# An antibody Fv against the BRCT domain of a DNA ligase

The binder covers a surface of helices and adjoining loops on the BRCT domain of DNA ligase from Gloeothece citriformis, where leucine side chains lie among glutamates and lysines. All structures and outcomes here are computed, and none has been confirmed by experiment.

Target sequence: ISSTPLAGKTVVITGTLPSLKRNEAQELIEKAGGKVTNSVSSKTDYLLVGEDAGSKLTKAQQLGISQLSEEQLLKMINPQE

Starting Fv: VH: QVQLVQSGAEVKKPGASVKVSCKASGYTSTNSGVHWVRQAPGQGLEWMGYIITMVRFTKYNEKFKGKATMTSDTSASTAYMELSSLRSDDTAVYYCARARPMDYSGWAYWGQGTTVTVSS VL: DIVMTQSPSTLSASVGDRVTITCKASQSVGDELAWYQQKPGKAPKLLISDATTLQSGVPSRFSGSGSGTEFTLTISSLQPDDFATYFCQQDLSTPYTFGQGTKLEIK

Predicted structure:
Amino acid sequence: ISSTPLAGKTVVITGTLPSLKRNEAQELIEKAGGKVTNSVSSKTDYLLVGEDAGSKLTKAQQLGISQLSEEQLLKMINPQE
Amino acid sequence: QVQLVQSGAEVKKPGASVKVSCKASGYTSTNSGVHWVRQAPGQGLEWMGYIITMVRFTKYNEKFKGKATMTSDTSASTAYMELSSLRSDDTAVYYCARARPMDYSGWAYWGQGTTVTVSS
Amino acid sequence: DIVMTQSPSTLSASVGDRVTITCKASQSVGDELAWYQQKPGKAPKLLISDATTLQSGVPSRFSGSGSGTEFTLTISSLQPDDFATYFCQQDLSTPYTFGQGTKLEIK
Repeated sequence: ISSTPLAGKTVVITGTLPSLKRNEAQELIEKAGGKVTNSVSSKTDYLLVGEDAGSKLTKAQQLGISQLSEEQLLKMINPQE
Repeated sequence: QVQLVQSGAEVKKPGASVKVSCKASGYTSTNSGVHWVRQAPGQGLEWMGYIITMVRFTKYNEKFKGKATMTSDTSASTAYMELSSLRSDDTAVYYCARARPMDYSGWAYWGQGTTVTVSS
Repeated sequence: DIVMTQSPSTLSASVGDRVTITCKASQSVGDELAWYQQKPGKAPKLLISDATTLQSGVPSRFSGSGSGTEFTLTISSLQPDDFATYFCQQDLSTPYTFGQGTKLEIK
């Protein structure tokens, strides 16, 4: 854990991701220094958005929370091949 | 149609290591985890861990930490698992497996298995 | 670790029989339960995901039921192709774990 690209960041996961189960995405975010919470608030840094996202997406839009796709998350965490 | 093709059978002596490969073919690679599963002769299935190949994030079953090392080569659409300090009880068939995109309950894709035999 | 316990370990049955295999989890796994069929020398084949969802290409005589801690796989009318070993697996949390298997044999 020498690189923590999400250090100090709070992420909410919503909807069904293309490739990652929720627990797998959470583990990945936490390894990257982030924190996963269950509710969107003004303190949320990112909403990780999958298909069929519900009220959490609506709330994130109302609060101006940055959205990430699964692919964007993966590139942010480890751009090296 | 996605296929997972594994490297061929290996016969090794105790103390050696072996590296098994699992290549995805059929269409573009996915970001889903590649899971490794062990089956000793006449035994059940045992999850060893997974690697998310794009970011090389690994999660190991604690039983196999120090024994197994999972790596990947994204440009070759290939995941690897290396077993170190082989003992006779490492004799098993080793499978790779993946879920379908957007339907990752259970693993729909399995490699054909790689038999690793450790004998003196 | 979530322990998955199958019963019975071996089941003898005749073509045409209705058979059930039970899988119990040591703690709730919700619906995160898969069933696999494995024939000798072959990789496991996914039959059922999410406890009840039949996979494409799997005959309709296979069905899954249950949630939480207790699950069943049912074959409504056993066919010769169904003699194999069956495994349940929880995929809720790591380490993902399998039941010990049920070998379905010709009576």

Binder residues are marked HC (heavy chain) or LC (light chain) and numbered sequentially along each chain; unmarked residues belong to the target. Each mutant is built on and compared with the current lead, initially the starting Fv.

## 1. HC Ser32Ile and HC Val55Lys

HC Ser32 in CDR-H1 rests against Ser19, while HC Val55 in CDR-H2 touches Leu74 and Asn78 and makes a backbone hydrogen bond to the latter. Replacing both gives a predicted loss. No reliable pose emerges. A charge beside Leu74 may be unfavorable, but the two substitutions cannot be judged separately.

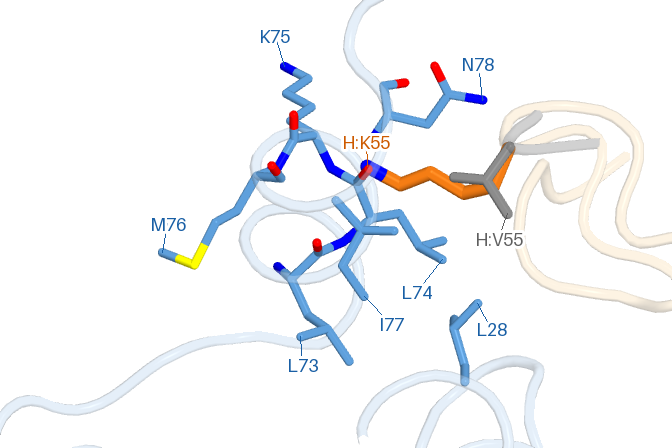
HC Val55Lys overlaid on the earlier pose near Leu74 and Asn78, with the old side chain gray, the new one orange and target residues blue. Throughout, dashed lines are the polar contacts of just the one model drawn; the text goes by what most predictions agree on, which may be fewer bonds.

## 2. HC Val55Phe

An aromatic ring replaces the valine beside Leu74 and Asn78. The result is a predicted loss, and the binder cannot be placed with confidence. Phenylalanine keeps the site hydrophobic, so its bulk or shape is the likelier problem.

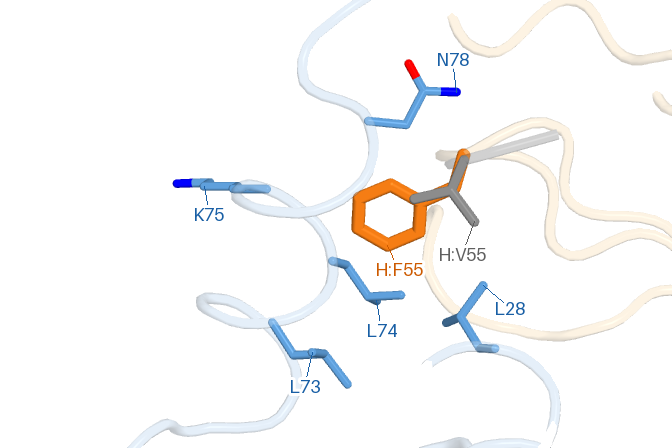
HC Val55Phe overlaid on the earlier pose near Leu28, Leu74 and Asn78.

## 3. HC Met102Asp and LC Tyr96Arg

HC Met102 in CDR-H3 lies against Thr16, Leu17, Pro18 and Glu51, sharing a backbone hydrogen bond with Pro18. LC Tyr96 in CDR-L3 hydrogen-bonds to Asn23 and Glu24. Making both positions charged brings a predicted loss. The pose is too uncertain for contacts to explain it.

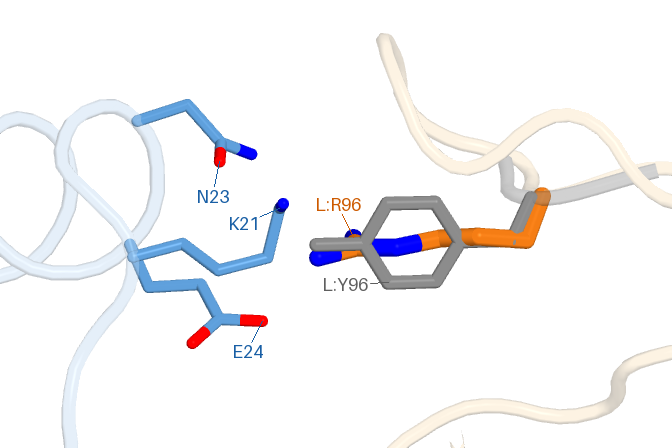
LC Tyr96Arg overlaid on the earlier pose near Lys21, Asn23 and Glu24.

## 4. HC Met102Gly

This substitution removes the side chain lying along Thr16, Leu17, Pro18 and Glu51. A predicted gain makes the mutant the current lead.

Glycine only grazes the target, and contacts shift elsewhere. HC Asn31 meets Leu20, HC Ile52 meets Glu24, and the HC Gly33 backbone hydrogen-bonds to Glu24, while the bond from HC Tyr50 to Glu27 is among the contacts lost. A smaller, more flexible residue may let the Fv settle differently.

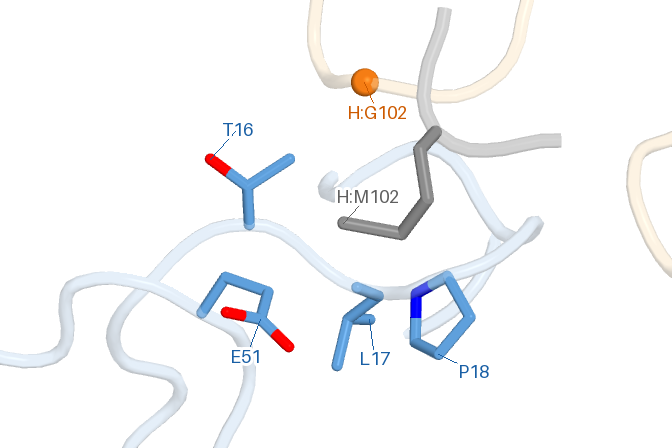
HC Met102Gly beside Thr16, Leu17, Pro18 and Glu51.

## 5. HC Ala99Gln and HC Gly106Gln

In CDR-H3, HC Ala99 sits against Lys21 and HC Gly106 brushes it. Glutamine at both causes a large predicted loss, leaving no dependable pose. Either longer side chain could crowd the lysine.

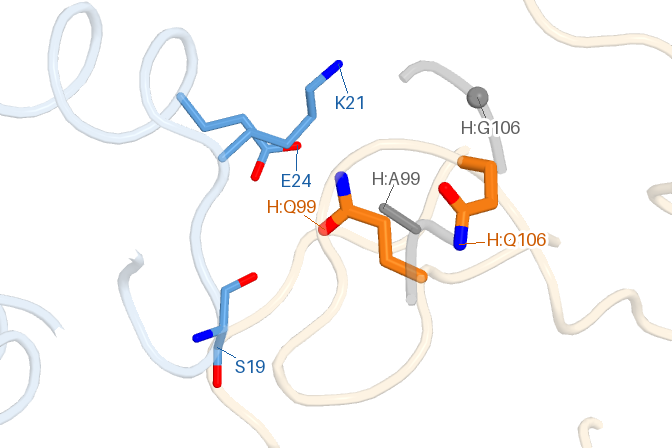
HC Ala99Gln and HC Gly106Gln near Ser19, Lys21 and Glu24.

## 6. HC Gly33Arg

HC Gly33 in CDR-H1 hydrogen-bonds to Glu24 through its backbone. With arginine, the predicted loss is large and the binder's placement uncertain. Although its charge complements glutamate, the side chain is probably too long where the backbone already approaches so closely.

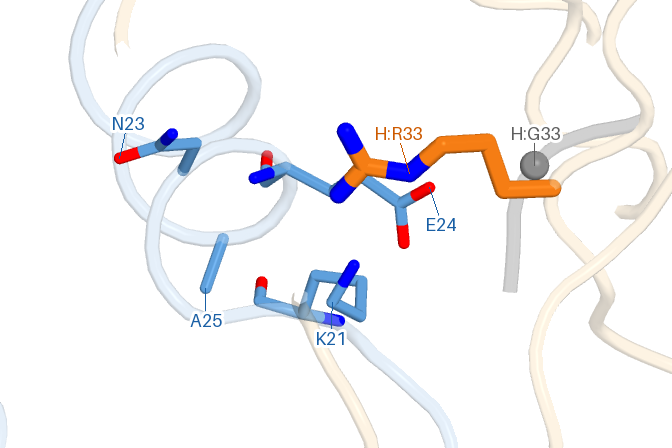
HC Gly33Arg overlaid on the earlier pose near Lys21, Asn23 and Glu24.

## 7. HC Gly33Asn and HC Gly106Pro

Two glycines change, the first bonded to Glu24 and the second skimming Lys21. A large predicted loss follows, without a trustworthy pose. Asparagine may fit poorly, or proline may distort CDR-H3.

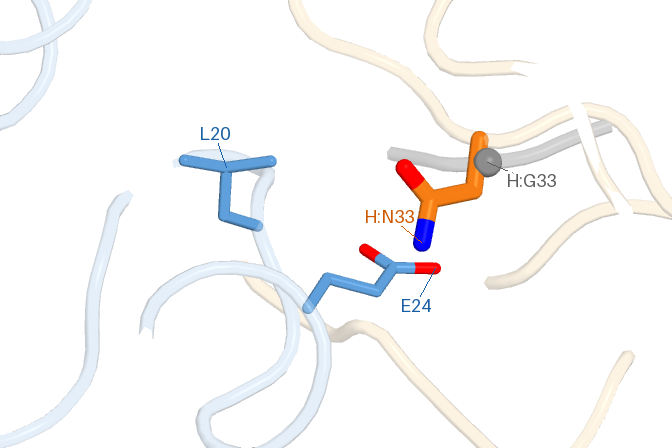
HC Gly33Asn overlaid on the earlier pose near Leu20 and Glu24.

## 8. HC Ser32Asn and HC Val55Leu

In the current lead, HC Ser32 lightly touches Ser19, Leu20 and Glu24, and HC Val55 meets Leu28, Ile77 and Asn78. Enlarging both produces a large predicted loss. The modelled complex is unreliable, so the cause remains unassigned.

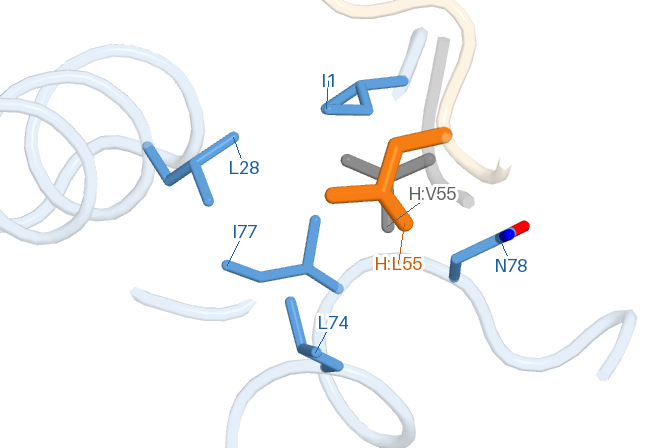
HC Val55Leu among Leu28, Leu74, Ile77 and Asn78.

## 9. HC Thr30Asn and HC Tyr104Pro

HC Thr30 in CDR-H1 grazes Ser19, and HC Tyr104 in CDR-H3 makes a backbone hydrogen bond to Lys21. The mutant shows a large predicted gain, and both substitutions are carried forward.

HC Pro104 nestles against Pro18, Ser19 and Leu20, whereas HC Asn30 makes no lasting contact. HC Asp103 gains a backbone hydrogen bond with Pro18, and Lys21 gains a salt bridge to LC Glu32 and contact with LC Asp91. HC Asn31 releases Ser19, Leu20 and Glu70. Proline restricts the backbone and may shape CDR-H3 to match the target loop, though its contribution is not isolated.

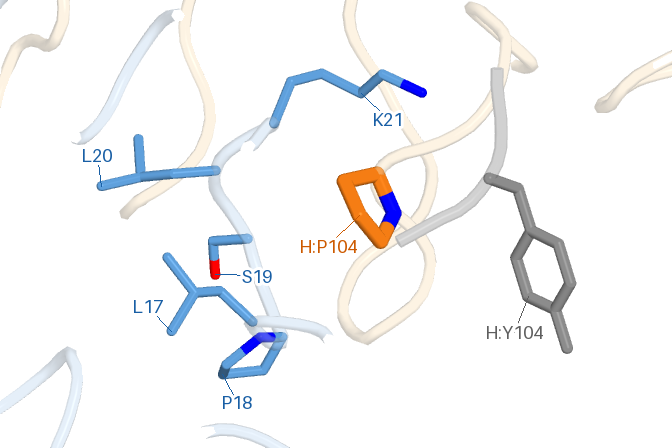
HC Tyr104Pro near Pro18, Ser19, Leu20 and Lys21, with the old binder overlaid on the new pose.

## 10. HC Val55Phe

Phenylalanine now replaces a valine that touches Leu74, Ile77 and Asn78. This yields a predicted loss. The ring keeps those neighbors and adds Leu28, but HC Ile52 loses Leu20, suggesting that the extra bulk disturbs nearby packing.

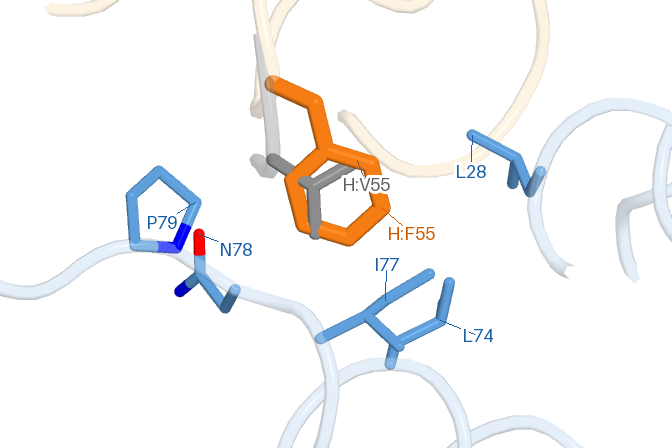
HC Val55Phe among Leu28, Leu74, Ile77 and Asn78.

## 11. HC Asn31Phe and HC Asp103Leu

HC Asn31 lies against Leu74, and HC Asp103 shares a backbone hydrogen bond with Pro18. Making both hydrophobic leads to a large predicted loss. With no credible pose, contacts cannot show whether CDR-H1, CDR-H3 or both are responsible.

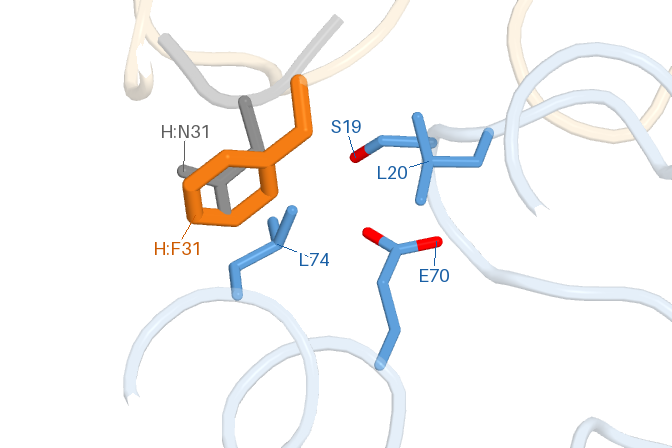
HC Asn31Phe near Ser19, Leu20, Glu70 and Leu74.

## 12. HC Pro104Phe and LC Ser93Phe

HC Pro104 covers Pro18, Ser19 and Leu20, while LC Ser93 in CDR-L3 just reaches Asn23. Two phenylalanines incur a large predicted loss.

LC Phe93 finds no stable partner, and HC Phe104 makes the backbone bond to Lys21 seen with tyrosine. HC Asp103 loses Pro18, and LC Glu32 and LC Asp91 lose their recent contacts with Lys21. This return toward the earlier arrangement points to the proline's importance, although again two positions change.

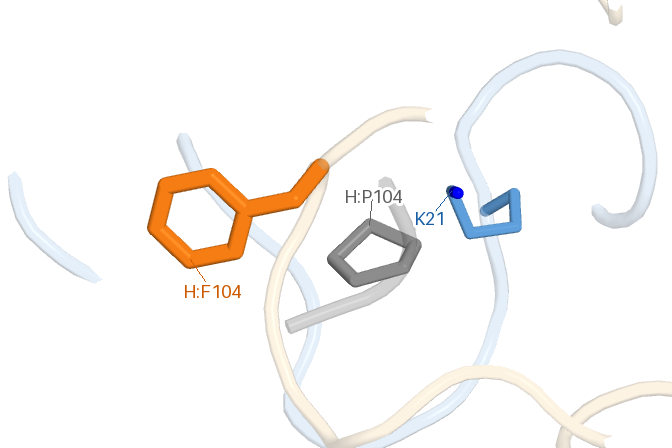
HC Pro104Phe beside Lys21, with the old binder overlaid on the new pose.

## 13. HC Val55Thr

A hydroxyl replaces one methyl of the valine facing Leu74, Ile77 and Asn78. The outcome is a predicted loss. Threonine touches Leu28 and Ile77 but gives up Leu74 and Asn78. Since the shapes are alike, polarity probably accounts for the poorer fit to this largely hydrophobic patch.

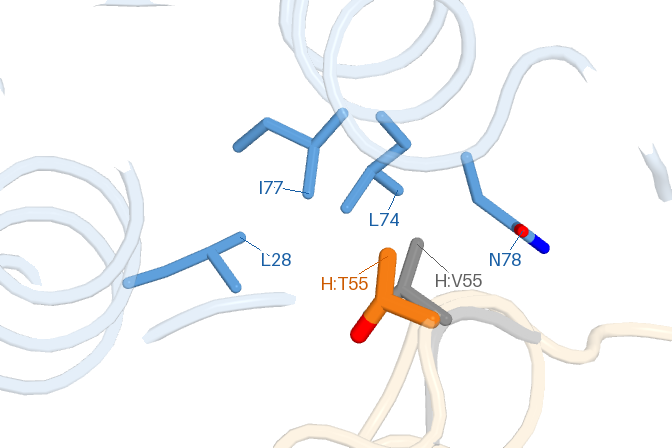
HC Val55Thr among Leu28, Leu74, Ile77 and Asn78.

## 14. HC Pro101Tyr and LC Ser93Gly

HC Pro101 in CDR-H3 has no persistent target contact, and LC Ser93 brushes Asn23. Together the substitutions give a predicted gain and enter the current lead.

HC Tyr101 leans on Pro18, which HC Asp103 and HC Pro104 release, and HC Ser105 hydrogen-bonds to Lys21. LC Gly93 still only brushes Asn23. Aromatic rings pack well against proline, which may explain the gain, but the glycine could also contribute.

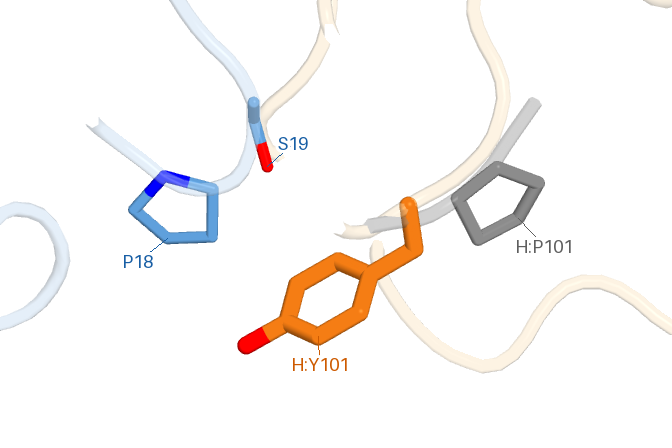
HC Pro101Tyr beside Pro18 and Ser19.

## 15. LC Tyr96Arg

LC Tyr96 hydrogen-bonds to Asn23 and Glu24 and rests against the latter. On its own, arginine brings a predicted loss.

It forms a salt bridge with Glu27, but HC Lys59 loses its bridge to that residue and HC Met54 leaves Leu74. Despite new contacts elsewhere with Lys21 and Glu24, the mutant seems to trade one Glu27 partner for another at the cost of the tyrosine's hydrogen bonds.

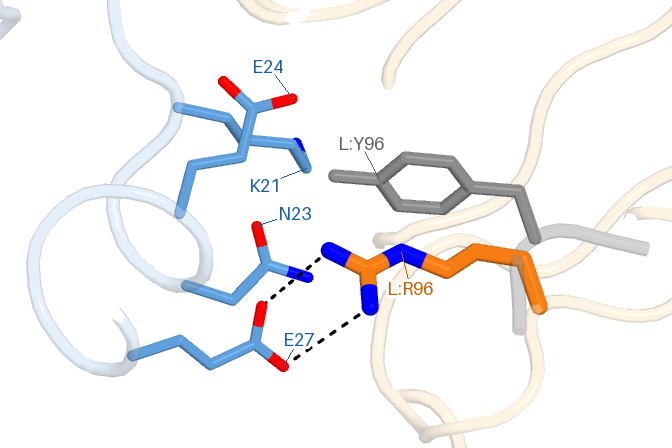
LC Tyr96Arg near Lys21, Asn23, Glu24 and Glu27.

## 16. HC Val55Leu

The side chain against Leu74, Ile77 and Asn78 grows by one carbon. Predicted binding is essentially unchanged, and the current lead keeps valine. Leucine touches Leu28 and Asn78, while HC Ile52 shifts from Leu20 to Leu28, apparently an even exchange. This tolerance casts suspicion on HC Ser32Asn in mutant 8, although the background differs.

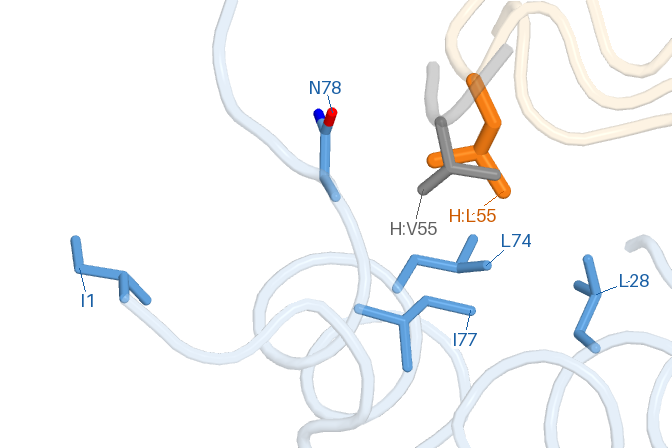
HC Val55Leu near Ile1, Leu28, Leu74, Ile77 and Asn78.

## 17. HC Gly33Val

HC Gly33 has no consistent target contact in the current lead. Valine delivers a predicted gain and is retained.

It fits against Leu20 and Glu24, while HC Pro104 loses Ser19. A compact nonpolar group probably fills space that suits long or polar side chains less well, although arginine and asparagine appear only in an earlier background, the latter with a second substitution.

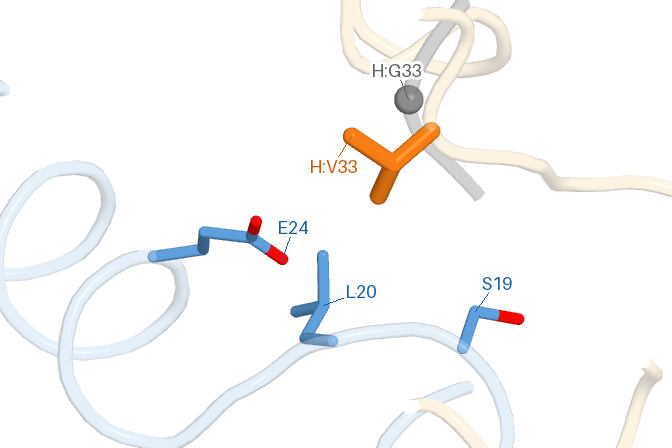
HC Gly33Val beside Ser19, Leu20 and Glu24.

## 18. HC Ile52Phe

HC Ile52 in CDR-H2 contacts Leu20 and Leu28. Exchanging it for phenylalanine results in a predicted loss. The ring keeps both leucines and reaches Glu24, but HC Val33 loses Glu24 and HC Val55 loses Leu28. It appears to win contact by displacing its neighbors.

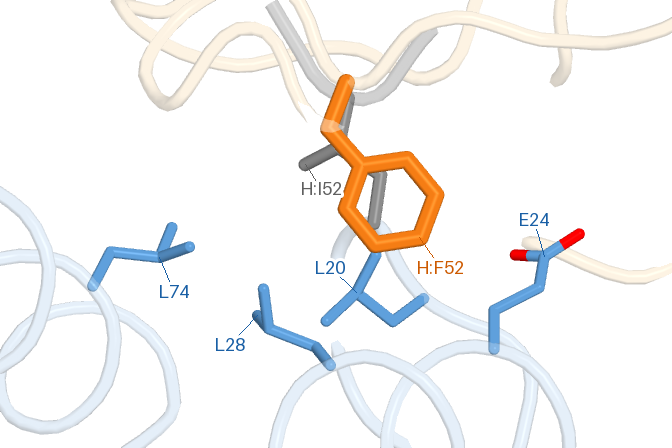
HC Ile52Phe among Leu20, Glu24, Leu28 and Leu74.

## The final design and what the target favors

Mutant 17 is the best overall, with a large predicted gain over the start. It carries HC Thr30Asn, HC Gly33Val, HC Pro101Tyr, HC Met102Gly, HC Tyr104Pro and LC Ser93Gly.

Final Fv: VH: QVQLVQSGAEVKKPGASVKVSCKASGYTSNNSVVHWVRQAPGQGLEWMGYIITMVRFTKYNEKFKGKATMTSDTSASTAYMELSSLRSDDTAVYYCARARYGDPSGWAYWGQGTTVTVSS VL: DIVMTQSPSTLSASVGDRVTITCKASQSVGDELAWYQQKPGKAPKLLISDATTLQSGVPSRFSGSGSGTEFTLTISSLQPDDFATYFCQQDLGTPYTFGQGTKLEIK

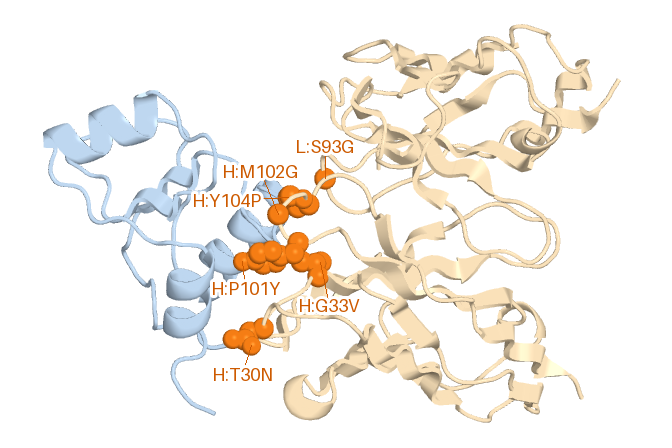
The final complex, with the target pale blue, the binder pale orange and side chains that differ from the start as orange spheres.

The predictions favor modest aliphatic side chains over Leu20, Leu28, Leu74 and Ile77: HC Val33, HC Ile52, and valine or leucine at HC position 55. HC Met54 and HC Phe57 extend this packing. Along the loop from Thr16 to Leu20, they favor HC Gly102, whose backbone bonds to Pro18, flanked by HC Tyr101 and HC Pro104, though the evidence for those two comes from paired substitutions.

Polar partners complete the modelled interface. Lys21 pairs with LC Glu32, LC Asp91 and HC Ser105; Glu27 with HC Tyr50, HC Lys59 and LC Thr94; Asn23 and Glu24 with LC Tyr96; and Glu81 with HC Arg56.

The predictions disfavor phenylalanine at HC positions 52 and 55, threonine at HC position 55, and arginine at HC position 33 or LC position 96, despite the nearby glutamates. On this surface, they favor a close fit among neighboring side chains over added bulk or charge.